Q: The target is an HPt domain-containing protein from Candidatus Brocadiaceae.

Target sequence: MEDNMNFIDDVEIVKEFLVESNDHLDDVESKILELEKNSKDVDLVNAIFRPIHSIKGSVGFLGLKDIGKVSHELETLLDEARKFKIKITPEIIEVLYEGVDILKKTERNYSKQDR

Starting binder: NNFFEEFFFKNFTYEDFLAILEEVADDLEEMIKEEPDEIDKELLEVVKFILKKIDKFSKRQLRKMIILIHMIAMSDDGKKKDKFKRLLKIVEEN

Folding the sequences together gives this model.
Amino acid sequence: MEDNMNFIDDVEIVKEFLVESNDHLDDVESKILELEKNSKDVDLVNAIFRPIHSIKGSVGFLGLKDIGKVSHELETLLDEARKFKIKITPEIIEVLYEGVDILKKTERNYSKQDR
Amino acid sequence: NNFFEEFFFKNFTYEDFLAILEEVADDLEEMIKEEPDEIDKELLEVVKFILKKIDKFSKRQLRKMIILIHMIAMSDDGKKKDKFKRLLKIVEEN
């Protein structure tokens, strides 16, 4: 009885993570728009980096391979930008936006699985 | 086979959990250095405690704690405290 309840709780916490992650990705999209207008703002880059980094770690742990490559590429770009190794260009903004959109759609699809 | 069944039947070893939590601790240390946050500091101490006592937790507990740790790390201040309390409940059960 308790083992079945713990398993159900475990499934629900993963669903909670996916929903919350998707909500954070909405906020990240807004910050990418601000970053386009303020491309040297390190605090803004860090605010985008942190949720992406956490999602990449969780995706690896959860075994979500189809979004692992996207989250890793986004994380790499953001990490290089926050360390001043690359400049935020319009091309990089487009890649960030497209990658976040893919993450949002993919996570939403996983959270809707019912079996 | 849906994603949830595959995840919960995946055969993680304790060495796998150790590696995951060590990377999380390193990440938290870097985050705290760049932007100090009191809940993140407390979270790091909890992660270090879990690492030292890893064999006292079931694999199911470790999965849940790792998910909560990532949720706390990406959360805004207003939601971190509640999730941190949930993490501590699992830690205290052992």
């Amino acid at each position: 009885m308790e083992d079945n309840m713990n398993f159900i709780d475990d499934v629900e916490i993963v669903k909670e993570f996916l929903v919350e992650s998707n909500d954070h990705l909405d906020d990240v999209e807004s910050k990418i728009l601000e970053l386009e207008k303020n491309s040297k703002d390190v605090d803004l880059v860090n605010a985008i980096f942190r949720p992406i980094h956490s999602i990449k770690g969780s995706v690896g742990f959860l075994g979500l391979k189809d979004i692992g490559k996207v989250s890793h590429e986004l994380e790499t770009l953001l990490d290089e930008a926050r360390k001043f190794k690359i400049k935020i260009t319009p091309e990089i903004i487009e890649v960030l936006y497209e990658g976040v959109d893919i993450l949002k759609k993919t996570e939403r699809n996983y959270s809707k699985q019912d079996r | 086979n849906n994603f949830f069944e595959e995840f919960f039947f995946k055969n993680f070893t304790y060495e796998d959990f150790l590696a995951i939590l060590e990377e999380v601790a390193d990440d938290l240390e870097e985050m705290i250095k760049e932007e100090p946050d009191e809940i993140d500091k407390e979270l790091l101490e909890v992660v270090k405690f879990i690492l030292k006592k890893i064999d006292k937790f079931s694999k199911r507990q470790l999965r849940k704690m790792i998910i909560l740790i990532h949720m706390i790390a990406m959360s805004d201040d207003g939601k971190k405290k509640d999730k941190f309390k949930r993490l501590l409940k699992i830690v205290e059960e052992n």

A: All structures and effects on binding here are computed predictions, not measurements.

Q: The first trial changes the binder's aspartate 27 to tyrosine and lysine 83 to methionine. What happens?

A: It ranks lower than the start, which remains the baseline. Tyr27 trades a hydrogen bond to target His53 for one to the Arg50 backbone. Met83 cannot keep the salt bridge to target Glu20, though binder Lys79 takes that over. Either edit could be responsible.

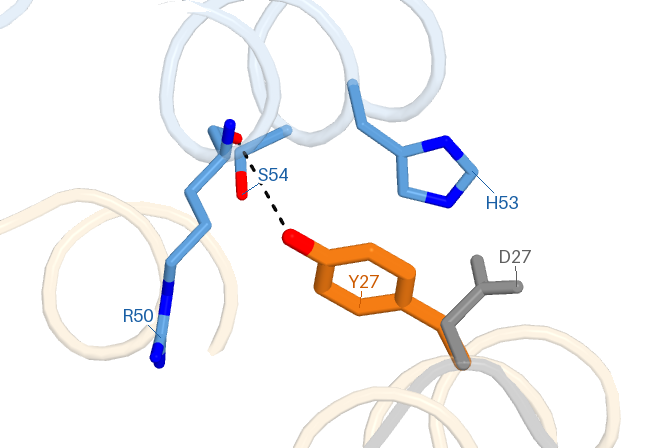
Aspartate 27 to tyrosine near target Arg50, His53 and Ser54, with the old side chain gray, the new one orange and target residues blue. Throughout, dashed lines are the polar contacts of just the one model drawn; the text counts only contacts that most of the models share.

Q: What about histidine 70 to phenylalanine, in the binder's third helix?

A: Predicted binding is stronger, and this becomes the baseline. Like histidine, Phe70 lies against target Gly57 and Ser58, but it also reaches Phe61 and makes a backbone hydrogen bond to Ser54. A larger, nonpolar ring probably suits the flat surface that glycine leaves open.

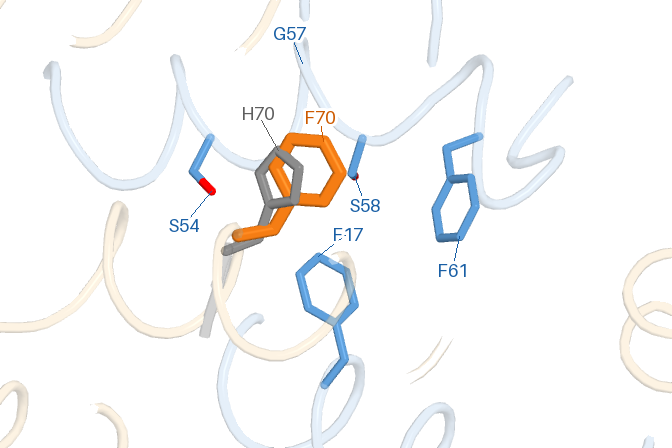
Histidine 70 to phenylalanine among target Phe17, Ser54, Gly57, Ser58 and Phe61.

Q: And aspartate 40 to tyrosine, in the second helix?

A: This ranks lower than the baseline. Neither residue makes lasting contact with the target. Binder Phe70 loses its backbone hydrogen bond, but the contacts do not explain why.

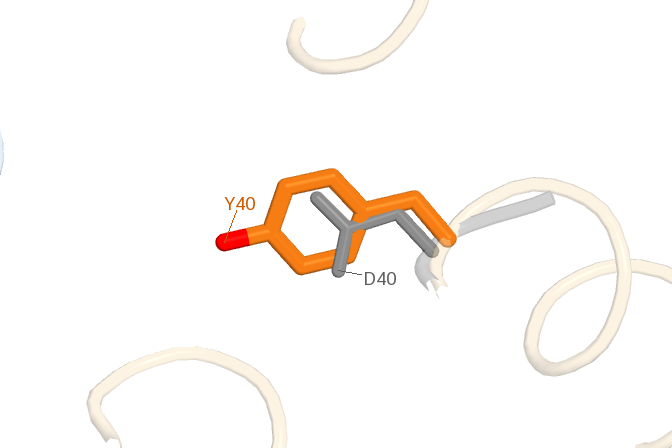
Aspartate 40 to tyrosine, with the old binder overlaid on the new pose and no target residue near enough to draw.

Q: Phenylalanine 17 to leucine, with leucine 68 to aspartate?

A: Predicted binding is much weaker. Either residue at 17 only grazes target Phe61, while Asp68 gives up the contact with target Ile13. A charge probably suits that nonpolar neighbour poorly, though neither edit is tested alone.

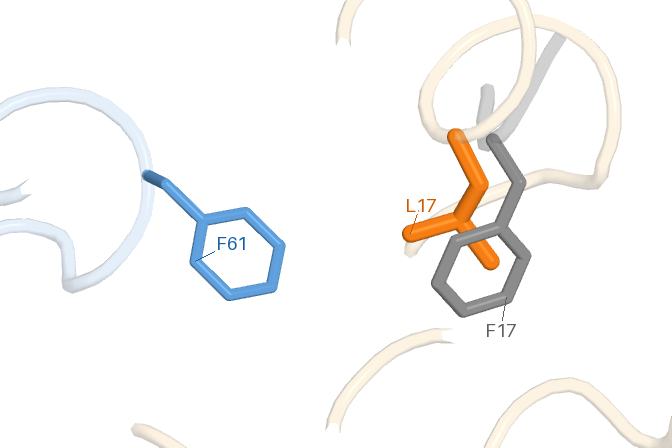
Phenylalanine 17 to leucine beside target Phe61.

Q: Phenylalanine 7 to leucine, with arginine 60 to serine?

A: The pair ranks higher and joins the baseline. In the binder's opening loop, Leu7 moves from target Val14, Phe61 and Leu62 to Phe7, Asp10 and Val11, while binder Phe8 settles against target Gly60, Leu62 and Gly63. Ser60 gives up salt bridges to target Asp9 and Asp10. The rearranged loop may outweigh that loss, but the credit cannot be divided.

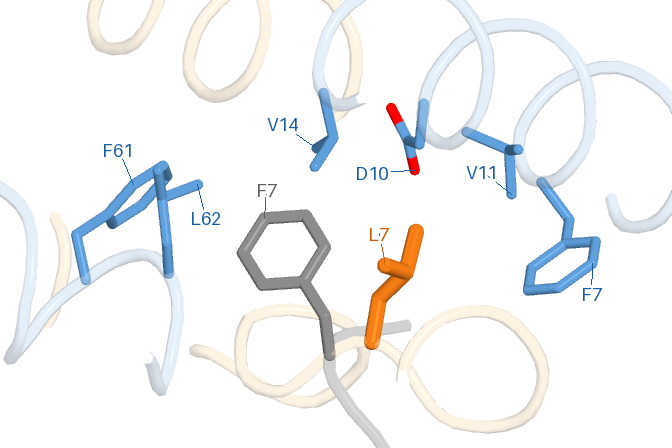
Phenylalanine 7 to leucine near target Phe7, Asp10, Val11, Val14, Phe61 and Leu62.

Q: Leucine 68 to isoleucine, with phenylalanine 70 to leucine?

A: The design ranks far lower. Ile68 still touches target Ile13, but Leu70 loses target Gly57, Phe61 and the hydrogen bond to Ser54. The missing ring is the likelier cause.

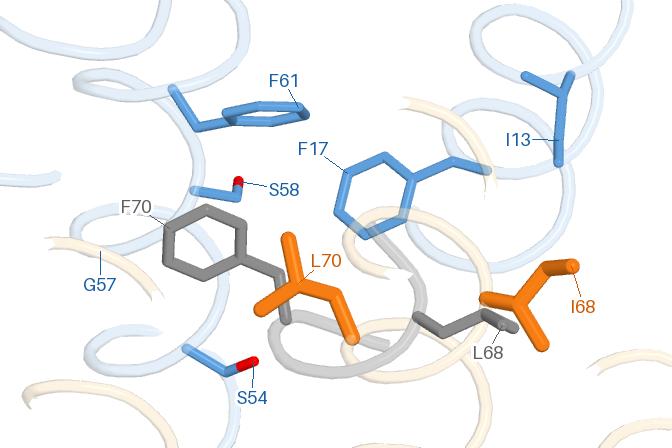
Phenylalanine 70 to leucine and leucine 68 to isoleucine, with target Ile13, Phe17, Gly57 and Phe61.

Q: Serine 60 to tyrosine, with methionine 71 to tyrosine?

A: Much weaker binding is predicted. Tyr60 adds hydrogen bonds to target Asn6, Phe7 and Asp10, and Tyr71 adds one to Glu20 while leaving Ile13. However, binder Asn2 and Phe3 lose theirs to target Gln113. The new bonds may come at the expense of the wider fit.

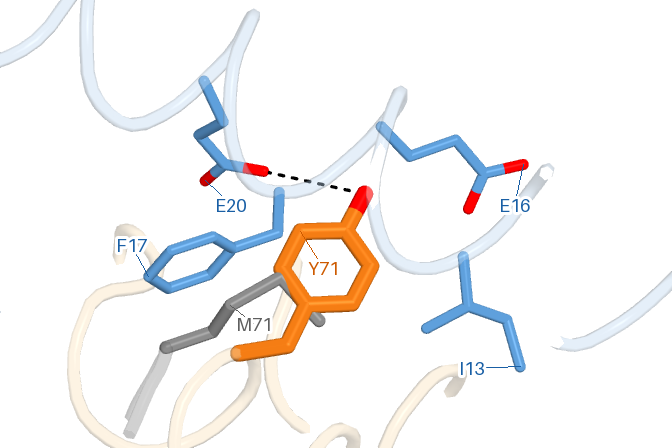
Methionine 71 to tyrosine near target Ile13, Glu16, Phe17 and Glu20.

Q: Methionine 31 to glutamate, with glutamate 35 to aspartate?

A: Predicted binding is stronger, so both enter the baseline. At the far end of the first helix, Glu31 leaves target Arg50 and His53 for Phe49 and a salt bridge to Arg82, replacing the one from binder Glu34. In the following loop, Asp35 escapes the like charge of target Asp43 and pairs with Arg50. Better charge matching plausibly explains the joint gain.

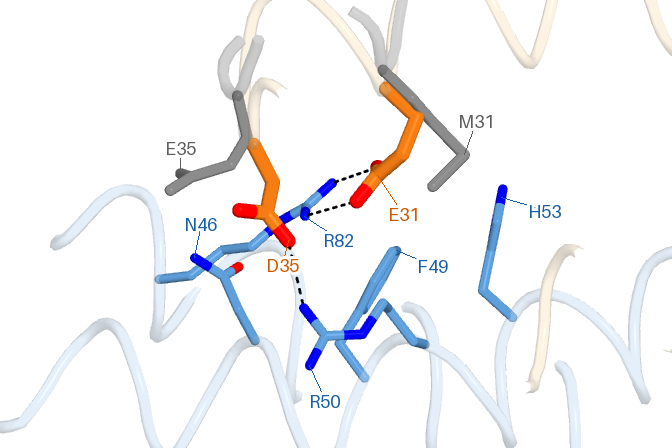
Methionine 31 to glutamate and glutamate 35 to aspartate, near target Asn46, Phe49, Arg50 and Arg82.

Q: Glutamate 5 to methionine, with glutamate 34 to lysine?

A: It falls far lower in the ranking. Met5 gains contact with target Phe7, but Lys34 puts a positive charge near target Arg82, where glutamate rested against Arg82 and Lys83. Repulsion may contribute.

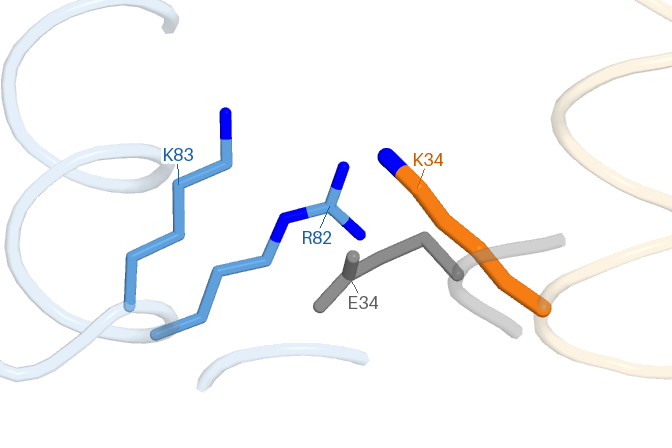
Glutamate 34 to lysine beside target Arg82 and Lys83.

Q: Phenylalanine 3 to asparagine, with alanine 73 to leucine?

A: Predicted binding is far weaker. Phe3 nestles against target Val14, Leu64 and Tyr110, whereas the small, polar Asn3 holds on to nothing. Position 73 stays marginal to the interface, so the lost hydrophobic anchor is the main suspect.

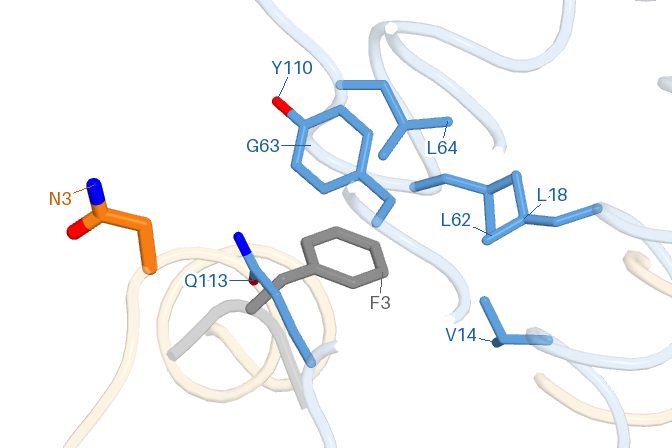
Phenylalanine 3 to asparagine near target Val14, Leu64, Tyr110 and Gln113.

Q: Aspartate 27 to methionine, with glutamate 34 to leucine?

A: This ranks well below the baseline. Met27 touches target His53 without aspartate's hydrogen bond, and Leu34 only brushes target Asn46 and Arg82. Both edits remove an acid from a polar, largely basic patch, which may be the cost.

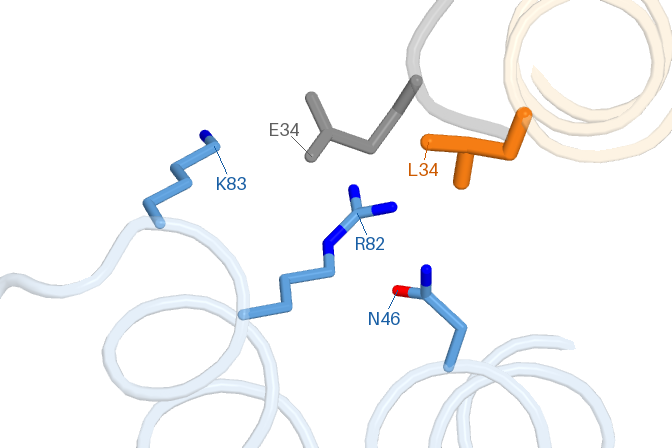
Glutamate 34 to leucine near target Asn46, Arg82 and Lys83.

Q: Isoleucine 67 to tyrosine, in the third helix?

A: Predicted binding becomes much weaker. Tyr67 keeps target Ile13, Phe61 and Leu62 and adds Val14, but binder Phe3 loses Val14 and Asn2 loses target Gln113. The bulky, polar-tipped ring seems to crowd a hydrophobic site shared with the opening loop.

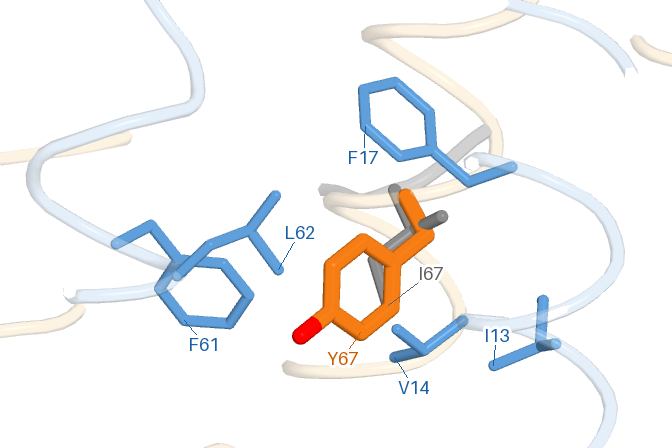
Isoleucine 67 to tyrosine among target Ile13, Val14, Phe17, Phe61 and Leu62.

Q: Phenylalanine 70 to leucine by itself?

A: It ranks far lower. The binder shifts, and Leu70 retains target Ser58 and Phe61 but loses Phe17, Gly57 and the bond to Ser54. This edit alone could account for the earlier drop with Ile68, and suggests that the site needs a ring's shape as well as hydrophobicity.

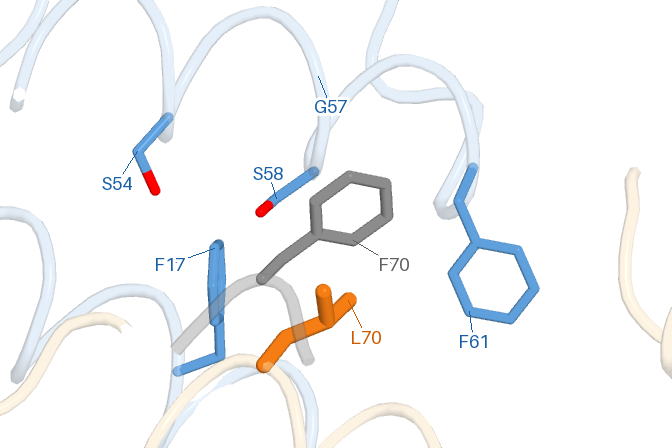
Phenylalanine 70 to leucine among target Phe17, Ser54, Gly57, Ser58 and Phe61.

Q: Phenylalanine 4 to tyrosine, with phenylalanine 70 to methionine?

A: Weaker binding is predicted. Phe4 spans target Val11, Val14, Lys15, Leu18 and the region around Gln113, while Tyr4 reaches only Phe7 and Val11. Met70 loses target Gly57 and Phe61. Either loss could matter.

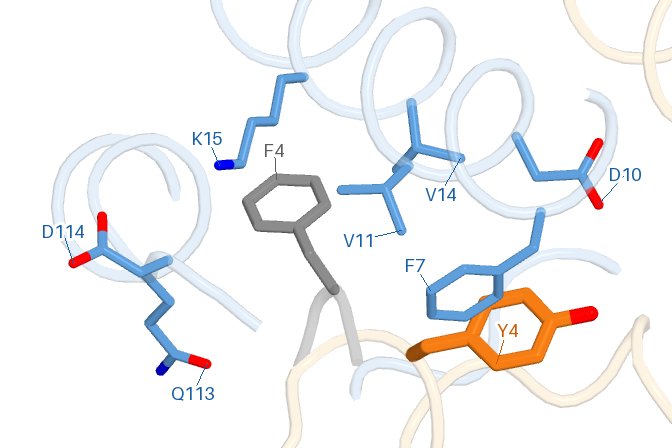
Phenylalanine 4 to tyrosine near target Phe7, Val11, Val14, Lys15 and Gln113.

Q: Phenylalanine 12 to proline?

A: The design ranks much lower. Phe12 rests on target Phe61, which proline scarcely reaches, and the binder's tip loses its bonds to target Gln113. Proline's rigid backbone may also redirect the loop.

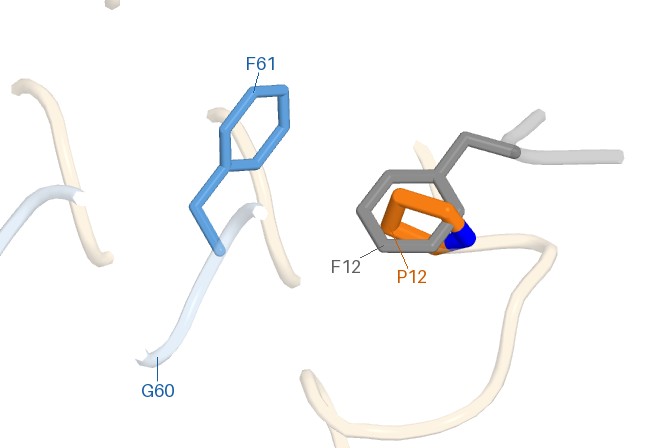
Phenylalanine 12 to proline beside target Gly60 and Phe61.

Q: Arginine 63 to phenylalanine?

A: Predicted binding is essentially unchanged, and the baseline keeps arginine. Phe63 gives up the salt bridge to target Asp10 but adds contacts with Met5 and Val14, which may compensate.

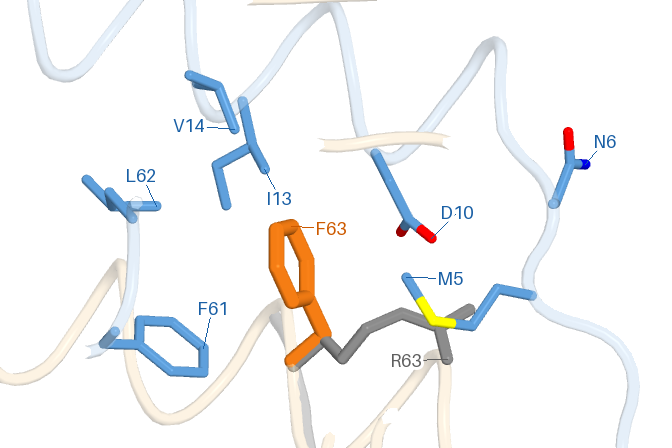
Arginine 63 to phenylalanine near target Met5, Asp10, Val14 and Phe61.

Q: Glutamate 31 to glycine, with isoleucine 66 to lysine?

A: It ranks far lower, and the binder cannot be placed reliably. The edits remove the acid paired with target Arg82 and put a charge where Ile66 meets target Phe61. Glycine may also loosen the helix, but the cause is unresolved.

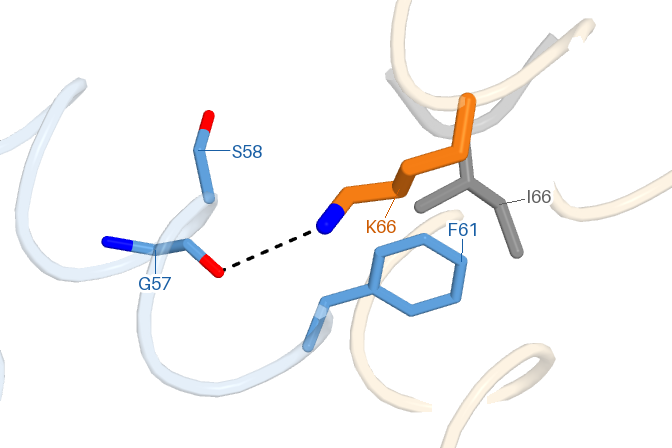
Isoleucine 66 to lysine near target Gly57, Ser58 and Phe61.

Q: Glutamate 5 to serine, with phenylalanine 9 to proline?

A: Predicted binding is much weaker. Glu5 has little contact to lose, but Phe9 covers target Asp10, Val14, Phe61 and Leu62, and Pro9 holds none of them. That is probably the larger loss.

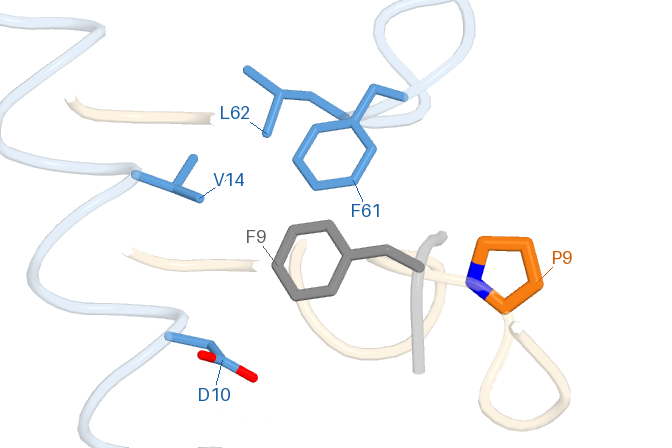
Phenylalanine 9 to proline near target Asp10, Val14, Phe61 and Leu62.

Q: Isoleucine 67 to lysine?

A: This ranks far lower, with no dependable binding arrangement. Burying a charge among target Ile13, Phe61 and Leu62 is probably costly. Together with the tyrosine result, it points to a compact, nonpolar residue here.

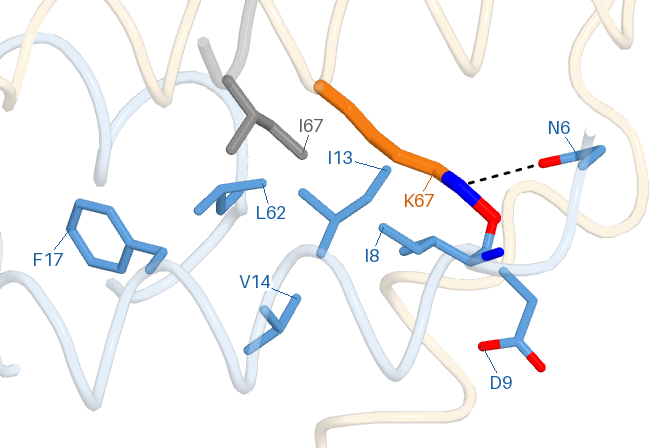
Isoleucine 67 to lysine near target Ile13, Val14, Phe17 and Leu62.

Q: Which design is best overall?

A: The baseline carrying Leu7, Glu31, Asp35, Ser60 and Phe70. It ranks far higher than the start, and its interface is predicted with confidence.

Final binder: NNFFEELFFKNFTYEDFLAILEEVADDLEEEIKEDPDEIDKELLEVVKFILKKIDKFSKSQLRKMIILIFMIAMSDDGKKKDKFKRLLKIVEEN

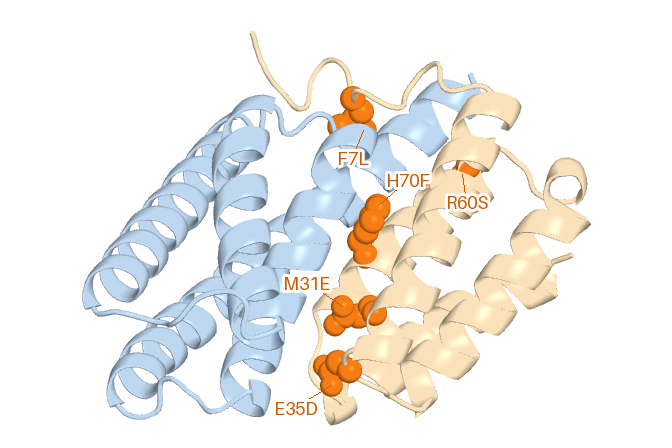
The final complex, with the target pale blue, the binder pale orange and side chains that differ from the start as orange spheres.

Q: What does this target want from a binder?

A: The predictions favor broad hydrophobic cover of the target surface around Ile13, Val14, Phe17, Phe61 and Leu62. The binder's opening loop supplies Phe3, Phe4, Phe9 and Phe12, and its third helix supplies Ile66, Ile67, Leu68, Phe70 and Met71. Single edits give the clearest support to phenylalanine at 12 and 70 and isoleucine at 67, while position 63 accepts arginine or phenylalanine.

Paired edits suggest leucine at 7 with serine at 60, and acids at 27, 31, 34 and 35 facing target His53, Arg50, Arg82 and Lys83. The predictions disfavor charges in the hydrophobic patch, tyrosine at 67, leucine at 70, lysine near target Arg82 and prolines in place of the loop's rings. Extra local contacts are no guarantee, since designs that gain them while loosening the binder's tip from target Gln113 repeatedly rank lower.